# Mutating a minibinder against an archaeal gamma carbonic anhydrase family protein

The target is a gamma carbonic anhydrase family protein from Archaea.

Target sequence: MPLIEYFGKLPKVHPKAYVSPNAFVSGSVELDEGASIFDYAVVRGDFSTIKIGKYSNIQDNCSVHAGVTPCIIGDYVTVGHGAVVHGATIGNYVIVGINSTVLDGAVIGDRCIIGAGAVVTPNTKIPSNSLVLGNPAKPVKELEERHIATIKLSAESYAELAQKYKQLLEGKK

Starting minibinder sequence: SRRRRRRILRLFESVEEEVERDPDRSEDEDLQFIFELFDIAMAYNVFEDDDLFDRFLKVIDLIMSN

Modelled complex:
Amino acid sequence: MPLIEYFGKLPKVHPKAYVSPNAFVSGSVELDEGASIFDYAVVRGDFSTIKIGKYSNIQDNCSVHAGVTPCIIGDYVTVGHGAVVHGATIGNYVIVGINSTVLDGAVIGDRCIIGAGAVVTPNTKIPSNSLVLGNPAKPVKELEERHIATIKLSAESYAELAQKYKQLLEGKK
Amino acid sequence: SRRRRRRILRLFESVEEEVERDPDRSEDEDLQFIFELFDIAMAYNVFEDDDLFDRFLKVIDLIMSN
């Protein structure tokens, strides 16, 4: 089981959440209802807390780290393959794009899409309802209801996939 | 670029054709198609291009309507 206690803090995983057996999760980490951590993700809450909200997914090969600065990820968030979330606060209904980076002190508002490969530099504040691109990442477009529906669909679909993996792995035992 | 755009449109068209070919899809097959669409959309930053995003939504609607 990939859950590691660190300095007396054991990750708290909701019974309806999913953590891949190939993930590494250590320290002060809270994983809420319907949330998921997929293969080869590393989620480390060393000296401060990582919170991952309801129906949010941390995809393959992601790094989520809370050293000095806490890492707060809201509800219905997709953290795309290989993304890095380091000491940042992310609101609700957000897609963090494939291979993007969100750095210490950054605050991402609700209903945002961070494009693939974007770098949100330290202490950057991204307003809600933003499409954010580039390095350094900048808001380039205001999102519409059809984007928000898509963010919700992403989170719900990955939550369903996580439950299928959970059932499959339980059935193999 | 226009070449990149055409390639992305063909990826969506390919998924659309597979979905139309099989009207008796299971829920698992539909979920697989949804993930294929999300892989394309996220990998190619489709959200920044209204025409590509409209095509993505069209195929999503096709899957969800059946």
């Amino acid at each position: 089981m990939p859950l590691i206690e660190y300095f007396g803090k054991l990750p708290k995983v909701h019974p309806k959440a999913y953590v891949s057996p190939n993930a590494f999760v250590s320290g002060s980490v809270e994983l809420d209802e319907g949330a998921s951590i997929f293969d080869y993700a590393v989620v480390r809450g060393d000296f401060s807390t990582i919170k991952i909200g309801k129906y949010s997914n941390i995809q393959d090969n992601c790094s989520v780290h809370a050293g000095v600065t806490p890492c707060i990820i809201g509800d219905y968030v997709t953290v795309g393959h290989g993304a890095v979330v380091h000491g940042a606060t992310i609101g609700n209904y957000v897609i963090v794009g494939i291979n993007s980076t969100v750095l210490d002190g950054a605050v991402i508002g609700d209903r945002c899409i961070i494009g693939a490969g974007a770098v949100v530099t330290p202490n950057t504040k991204i307003p809600s309802n933003s499409l954010v691109l580039g390095n350094p990442a900048k808001p380039v477009k205001e999102l519409e209801e059809r984007h928000i529906a898509t963010i919700k669909l992403s989170a719900e679909s990955y939550a369903e996939l996580a439950q299928k993996y959970k059932q499959l792995l339980e059935g193999k035992k | 670029s226009r070449r990149r755009r055409r390639r992305i449109l063909r990826l969506f068209e390919s998924v659309e054709e597979e979905v139309e070919r099989d009207p008796d899809r299971s829920e698992d097959e539909d979920l697989q198609f949804i993930f294929e669409l999300f892989d394309i959309a996220m990998a190619y930053n489709v959200f920044e291009d209204d025409d590509l995003f409209d095509r993505f939504l069209k195929v999503i609607d096709l899957i969800m309507s059946n």

All structures and binding outcomes here come from computation, not from measurement.

Trial 1. The starting design is the first incumbent, the best binder so far, and receives F38M+D54F. Its Phe38, in helix 2, packs against target Thr150, Leu153 and Ser154, while Asp54, in helix 3, forms a salt bridge with target Arg146. The pair is predicted to be harmless but no improvement, so the incumbent stays. Met38 keeps Thr150 and Ser154, binder Ile34 picks up Leu153, and Phe54 makes no lasting contact. The Asp54 salt bridge seems dispensable, unless the other changes mask its loss.

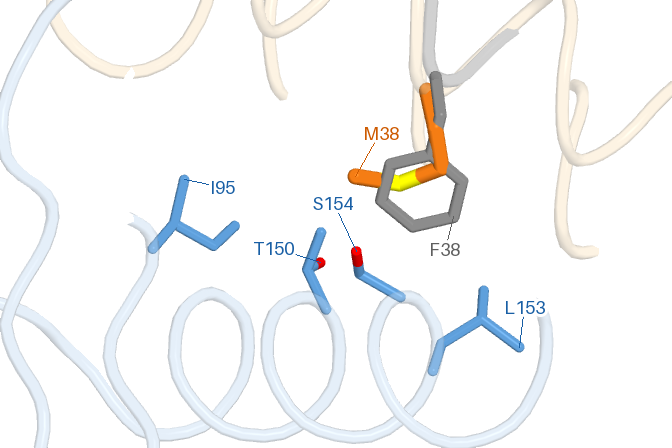
F38M beside target Ile95, Thr150, Leu153 and Ser154, with the old side chain in gray, the new one in orange and target residues in blue. The close-ups each come from a single predicted structure, whose polar contacts are dashed; the description keeps to bonds found in a majority of the models.

Trial 2. M42D replaces a helix 2 methionine that rests on target Ile98. Predicted binding is about the same, and the mutation is set aside. Asp42 touches target Gly97 and Ile98 and hydrogen-bonds to the Ile98 backbone. Binder Asp39 gains a hydrogen bond to target His81, while binder Asn45 loses its packing on target Gly115 and Ala116. The gains and losses may simply cancel.

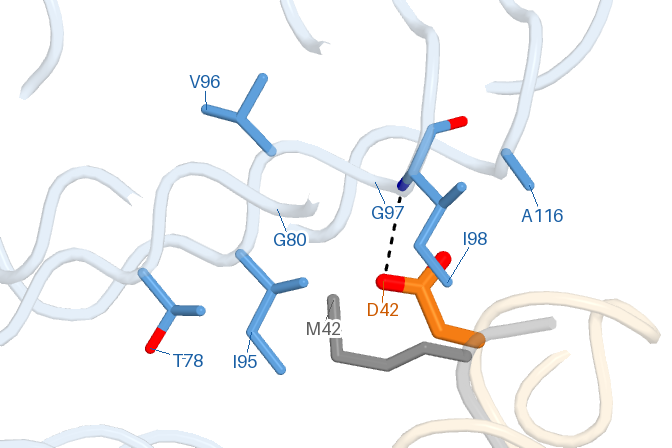
M42D near target Thr78, Ile95, Gly97 and Ile98.

Trial 3. In I34P+F53Y, the helix 2 isoleucine only grazes target Ser157, whereas the helix 3 phenylalanine lies against target Arg146, His147 and Thr150. This variant is predicted to bind more weakly and is dropped. Tyr53 hydrogen-bonds to Thr150 and the backbone of Arg146 and His147, but Pro34 has no stable contact. Binder Asp28 loses its salt bridge to target Lys164, and binder Leu31 leaves target Ser157 and Glu160. Proline lacks the backbone NH that a helix needs and may disturb helix 2, although the tyrosine could also contribute.

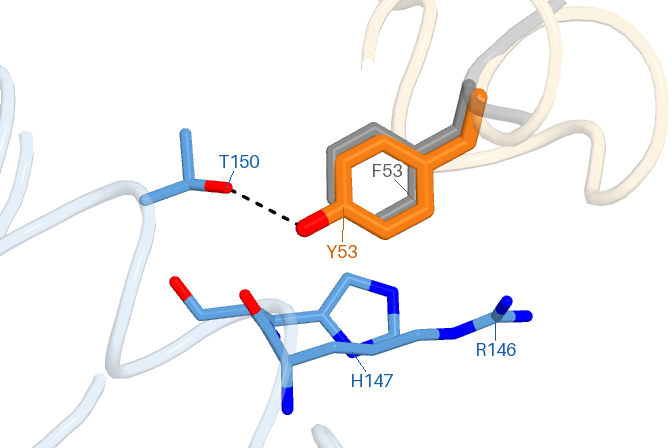
F53Y with target Arg146, His147 and Thr150.

Trial 4. F38H+M42H changes two helix 2 residues, the phenylalanine on target Thr150, Leu153 and Ser154 and the methionine on target Ile98. The calculation strongly disfavors the pair, and the incumbent stands. His38 retains Leu153 and Ser154 but loses Thr150, and His42 touches target Ile95 and Ile98. Burying two polar rings without new hydrogen bonds is probably costly, though their separate shares are unknown.

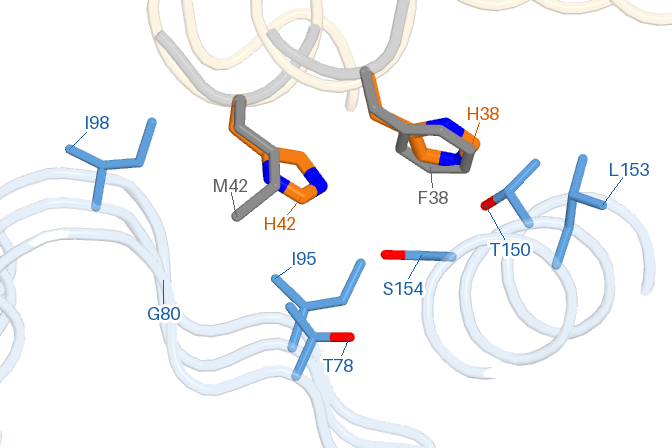
F38H+M42H among target Ile95, Ile98, Thr150, Leu153 and Ser154.

Trial 5. F47G removes a side chain from the binder loop between helices 2 and 3, where it packs against target Ile113 and Thr150. The mutation is predicted to weaken binding and is not kept. Gly47 makes a backbone hydrogen bond to target Lys141, but the ring's contacts vanish. One hydrogen bond apparently cannot replace that hydrophobic packing, and glycine may also loosen the loop.

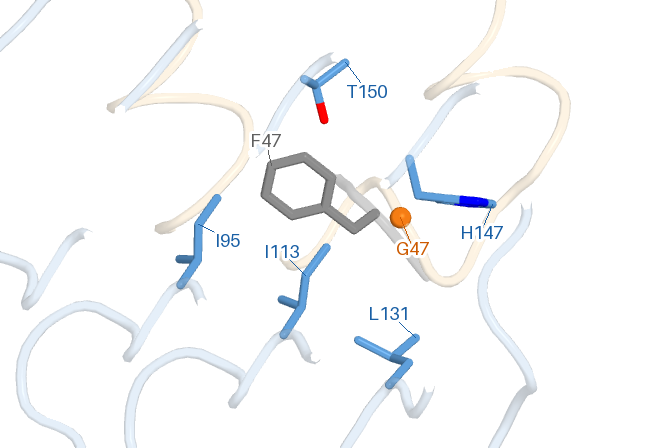
F47G facing target Ile95, Ile113, Leu131, His147 and Thr150.

Trial 6. F35L alters the helix 2 residue lying against target Ser157, Tyr158 and Leu161. The variant is predicted to bind more tightly and becomes the incumbent. Leu35 touches the same three residues, and binder Phe47 now also reaches target Ile95. With its own partners unchanged, the smaller leucine may simply fit better, letting the binder settle against the target.

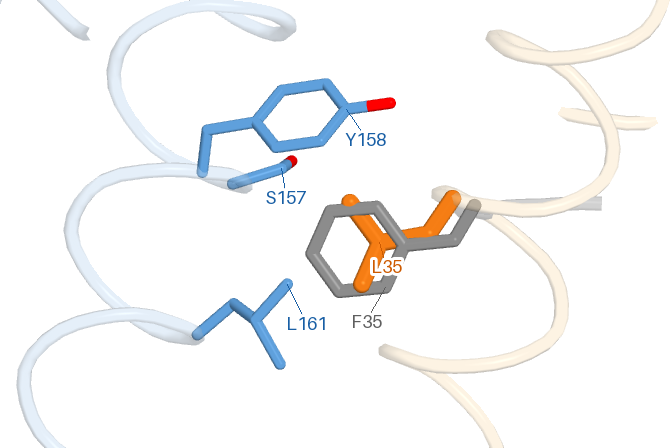
F35L against target Ser157, Tyr158 and Leu161.

Trial 7. The Leu35 incumbent receives L31F+F38Y, both in helix 2. Leu31 contacts target Ser157, Glu160 and Lys164, and Phe38 contacts target Thr150, Leu153 and Ser154. By the model, the result is much less likely to bind, and it is discarded. Phe31 adds target Leu161, while Tyr38 adds target Tyr158 and hydrogen bonds to the backbone of Thr150 and Ser154. These extra contacts do not explain the decline, but two enlarged side chains may crowd the target helix.

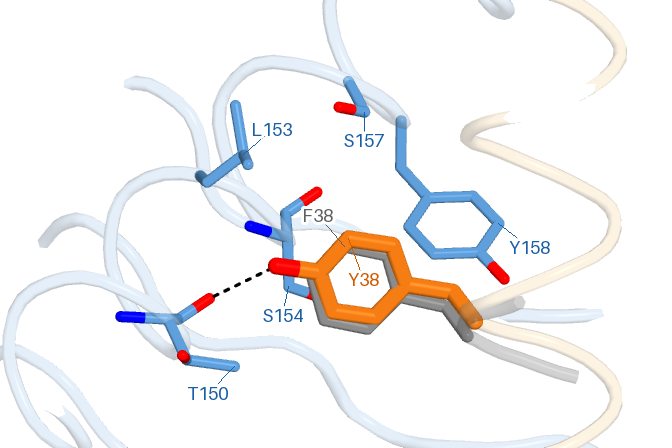
F38Y alongside target Thr150, Leu153, Ser154, Ser157 and Tyr158.

Trial 8. D50E lengthens a helix 3 acid that, in the incumbent, forms a salt bridge with target Lys141. The calculation shows no clear preference, so Asp50 remains. Glu50 pairs with both Lys141 and target Arg146. Aspartate also reached both in the starting design, which suggests that either acid suits this positively charged patch.

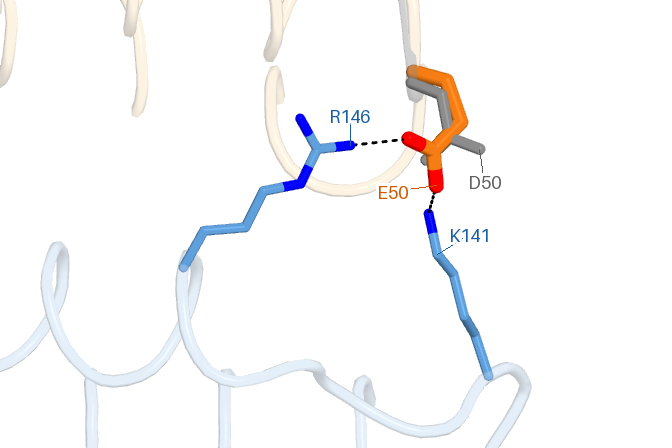
D50E near target Lys141 and Arg146.

Trial 9. L35Y substitutes tyrosine for the helix 2 leucine on target Ser157, Tyr158 and Leu161. It is predicted to be harmful, and Leu35 stays. Tyr35 keeps Tyr158 and Leu161, loses Ser157 and forms no hydrogen bond. Leucine has now outperformed both aromatic residues tried here, pointing to a site that prefers a compact aliphatic side chain.

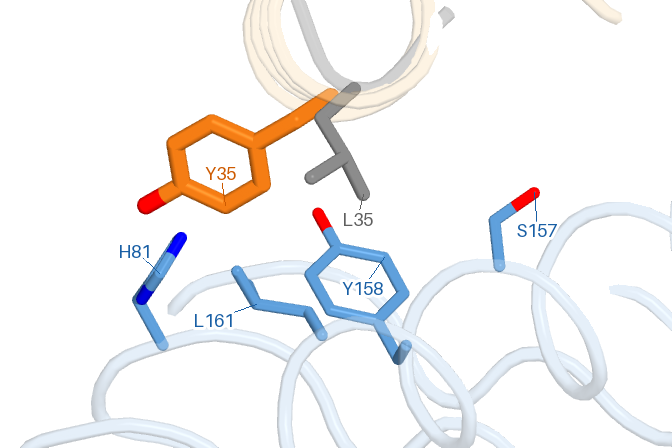
L35Y with target His81, Ser157, Tyr158 and Leu161.

Trial 10. F38Y+E48R combines a change to the ring on target Thr150, Leu153 and Ser154 with a charge reversal at the binder loop residue touching target Leu133. Weaker binding is predicted, and neither mutation is retained. Arg48 still touches Leu133, while Tyr38 keeps its packing partners and again hydrogen-bonds to the target backbone. Tyr38 is common to two disfavored variants, so burying its hydroxyl may cost more than those bonds return. However, it is not tested alone, and the charge reversal could also matter.

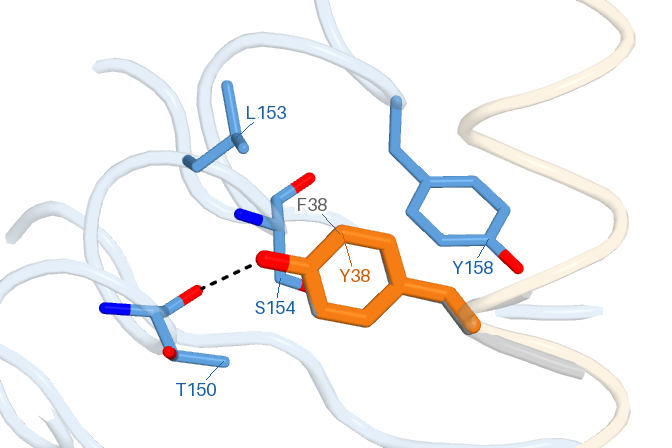
F38Y beside target Thr150, Leu153, Ser154 and Tyr158.

Trial 11. R5K+M42V changes a helix 1 arginine with no persistent target contact and the helix 2 methionine, which in this incumbent touches target Thr78 and Ile98. The mutations are predicted to leave binding essentially unchanged and are not adopted. Lys5 also stays off the target, and Val42 packs on target Gly97 and Ile98. Among other shifts, binder Leu31 gains target Leu161 and binder Phe47 loses target Ile95, plausibly an even exchange.

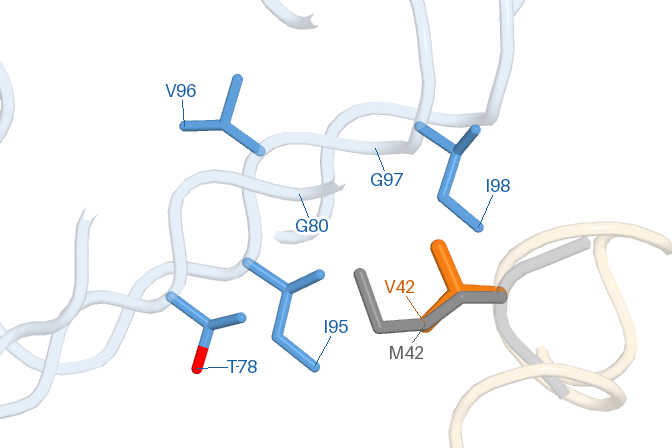
M42V near target Thr78, Ile95, Gly97 and Ile98.

Trial 12. N45Y replaces a binder loop asparagine that packs on target Gly115 and Ala116 and hydrogen-bonds to the Ala116 backbone. The calculation disfavors it, leaving the incumbent in place. Tyr45 still packs on Ala116 and bonds to its backbone, but loses Gly115, and binder Met42 loses target Thr78. A large ring probably sits less snugly against this target loop than a small amide does.

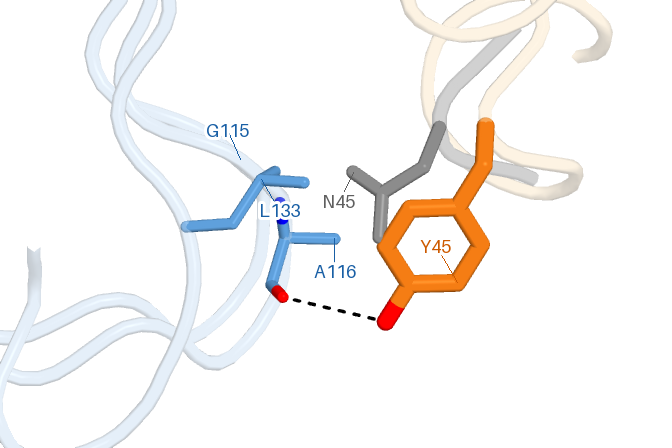
N45Y by target Gly115, Ala116 and Leu133.

Trial 13. M42V now comes alone, again replacing the methionine on target Thr78 and Ile98. It is predicted to be harmless, with no gain to carry forward. Val42 touches target Gly97 and Ile98, and the surrounding shifts repeat those of trial 11. In this setting a shorter hydrophobic side chain seems sufficient, and R5K appears to have made no difference.

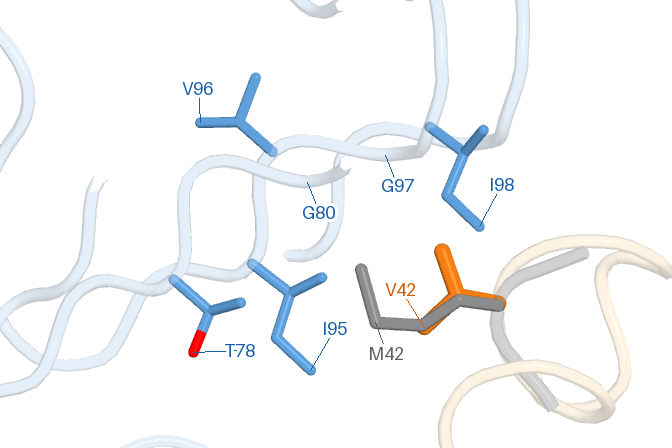
M42V with target Thr78, Gly80, Ile95, Val96, Gly97 and Ile98.

Trial 14. F38L+F53Y changes two binder phenylalanines that share target Thr150. Phe38 also contacts target Leu153 and Ser154, and Phe53 contacts target Arg146 and His147. The variant is far less likely to bind, by the model, and is rejected. No reliable bound arrangement emerges, so its contacts cannot be read. Shrinking one hydrophobic side chain while making the other more polar may undermine the packing around Thr150, but neither mutation can be singled out.

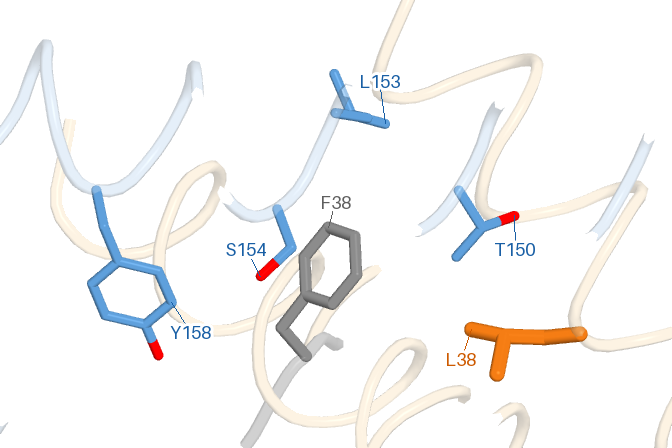
F38L overlaid on the incumbent's pose, with target Thr150, Leu153, Ser154 and Tyr158.

Trial 15. D39E+I63V lengthens a helix 2 aspartate that just brushes target His81 and shortens a helix 3 isoleucine with no regular target contact. Together they are predicted to strengthen binding, and both join Leu35 in the new incumbent. Glu39 packs on His81 and hydrogen-bonds to both His81 and target Tyr158. Binder Phe38 and Met42 also gain Tyr158, although Met42 leaves target Thr78. Val63 stays off the target, so glutamate's longer reach is the likelier explanation, though the two mutations are not separated.

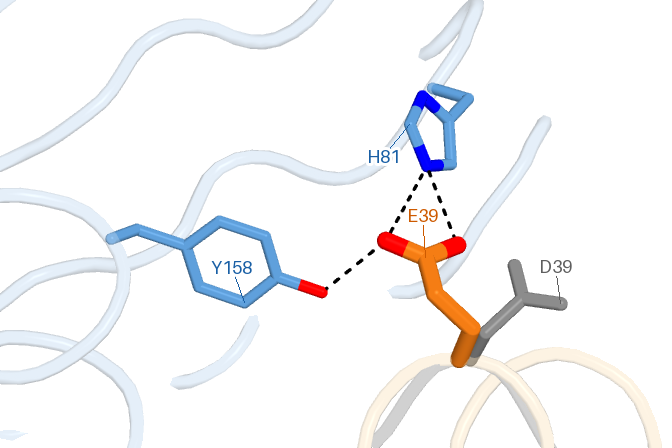
D39E facing target His81 and Tyr158.

Trial 16. M42D is applied to the new incumbent, whose Met42 packs on target Ile98 and Tyr158. Here it is predicted to bind more weakly, so methionine stays. As in trial 2, Asp42 touches target Gly97 and Ile98 and bonds to the Ile98 backbone. This time, however, binder positions 38 and 42 both lose Tyr158. A mutation that was neutral earlier probably has more packing to disrupt now, and its charge may also repel nearby Glu39.

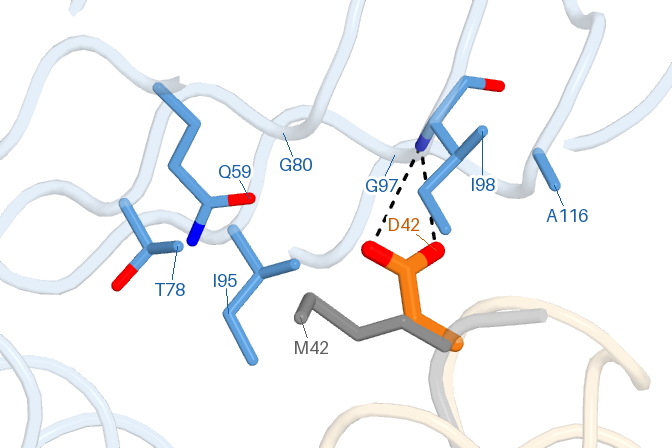
M42D near target Gln59, Thr78, Ile95, Gly97 and Ile98.

Trial 17. E39V replaces the helix 2 glutamate that hydrogen-bonds to target His81 and Tyr158. The model rates the mutation as harmful, and it is dropped. Val39 makes only glancing contact with Tyr158, and binder Phe38 and Met42 lose that residue too. Valine can neither form the bonds nor reach as far, supporting the inference that Glu39 organizes the contacts around Tyr158.

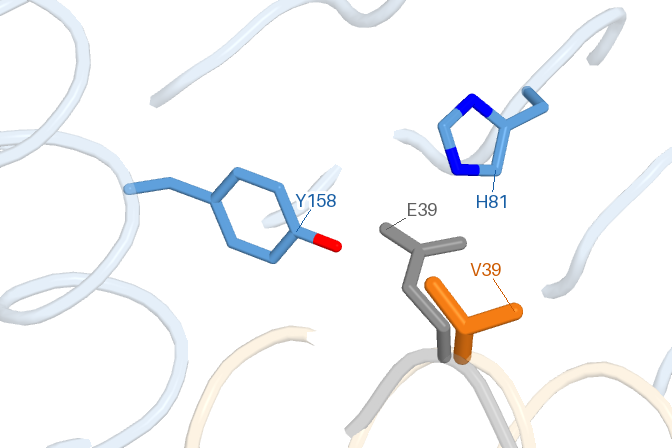
E39V with target His81 and Tyr158.

Trial 18. E48A+L57E trims the binder loop glutamate on target Leu133 and puts an acid in place of the helix 3 leucine on target Arg146. The pair is predicted to weaken binding greatly, and the incumbent is unchanged. The model finds no dependable placement for this binder, leaving the cause uncertain. Although glutamate could in principle pair with arginine, losing leucine's nonpolar surface may disturb the interface or the binder's fold. Ala48 may share the responsibility.

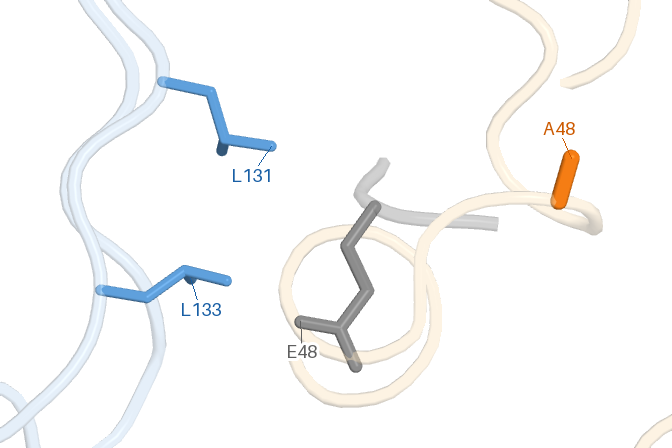
E48A overlaid on the incumbent's pose, with target Leu131 and Leu133.

Trial 19. F56N exchanges a helix 3 phenylalanine that packs on target Thr150 for a small polar residue. The variant is less likely to bind, by the model, and is not kept. Asn56 has no sustained target contact. The ring probably helps enclose Thr150 together with binder Phe38, Phe47 and Phe53, and asparagine would leave a gap.

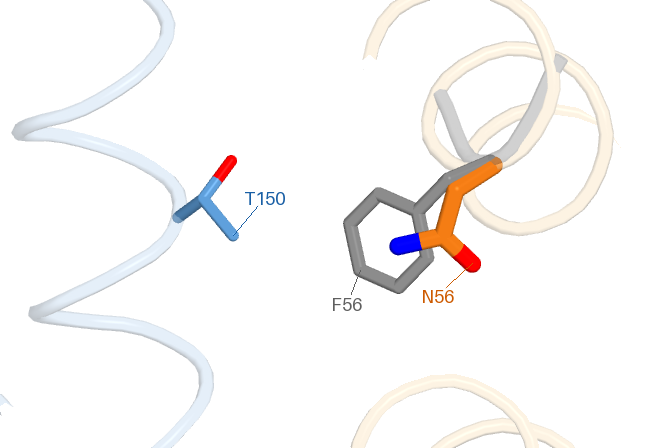
F56N next to target Thr150.

The best design overall is the incumbent from trial 15, carrying F35L+D39E+I63V. It is predicted to bind much more tightly than the starting design, with a confidently modelled interface.

Final sequence: SRRRRRRILRLFESVEEEVERDPDRSEDEDLQFILELFEIAMAYNVFEDDDLFDRFLKVIDLVMSN

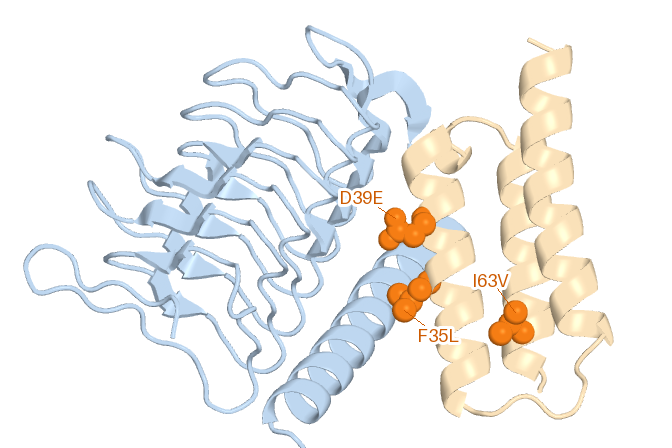
The final complex, with the target in pale blue, the binder in pale orange and the side chains that differ from the start as orange spheres.

The predictions favor a hydrophobic binder face along the target helix running from Arg146 to Lys164. Binder Phe38, Phe47, Phe53 and Phe56 surround target Thr150, with Phe47 also reaching target Ile95 and Ile113. Single mutations support large nonpolar side chains at 47 and 56. The case for Phe38, Phe53 and Leu57 rests on paired mutations, and methionine appears tolerable at 38. Against target Ser157, Tyr158 and Leu161, binder position 35 does best with leucine.

The favored polar residues are Glu39, long enough to link target His81 and Tyr158, and the compact Asn45 against the target's Ala116 backbone. Alongside Glu39, position 42 does better with methionine, which spans target Ile98 and Tyr158, than with aspartate. Either acid serves at position 50, facing target Lys141 and Arg146, while the Asp54 salt bridge looks less important.

The calculations advise against aromatic rings at 35, tyrosine at 45, valine at 39 and stripping the rings from 47 or 56. Less certainly, they discourage proline in helix 2 and polar rings at 38 or 53, even when these add hydrogen bonds to the target.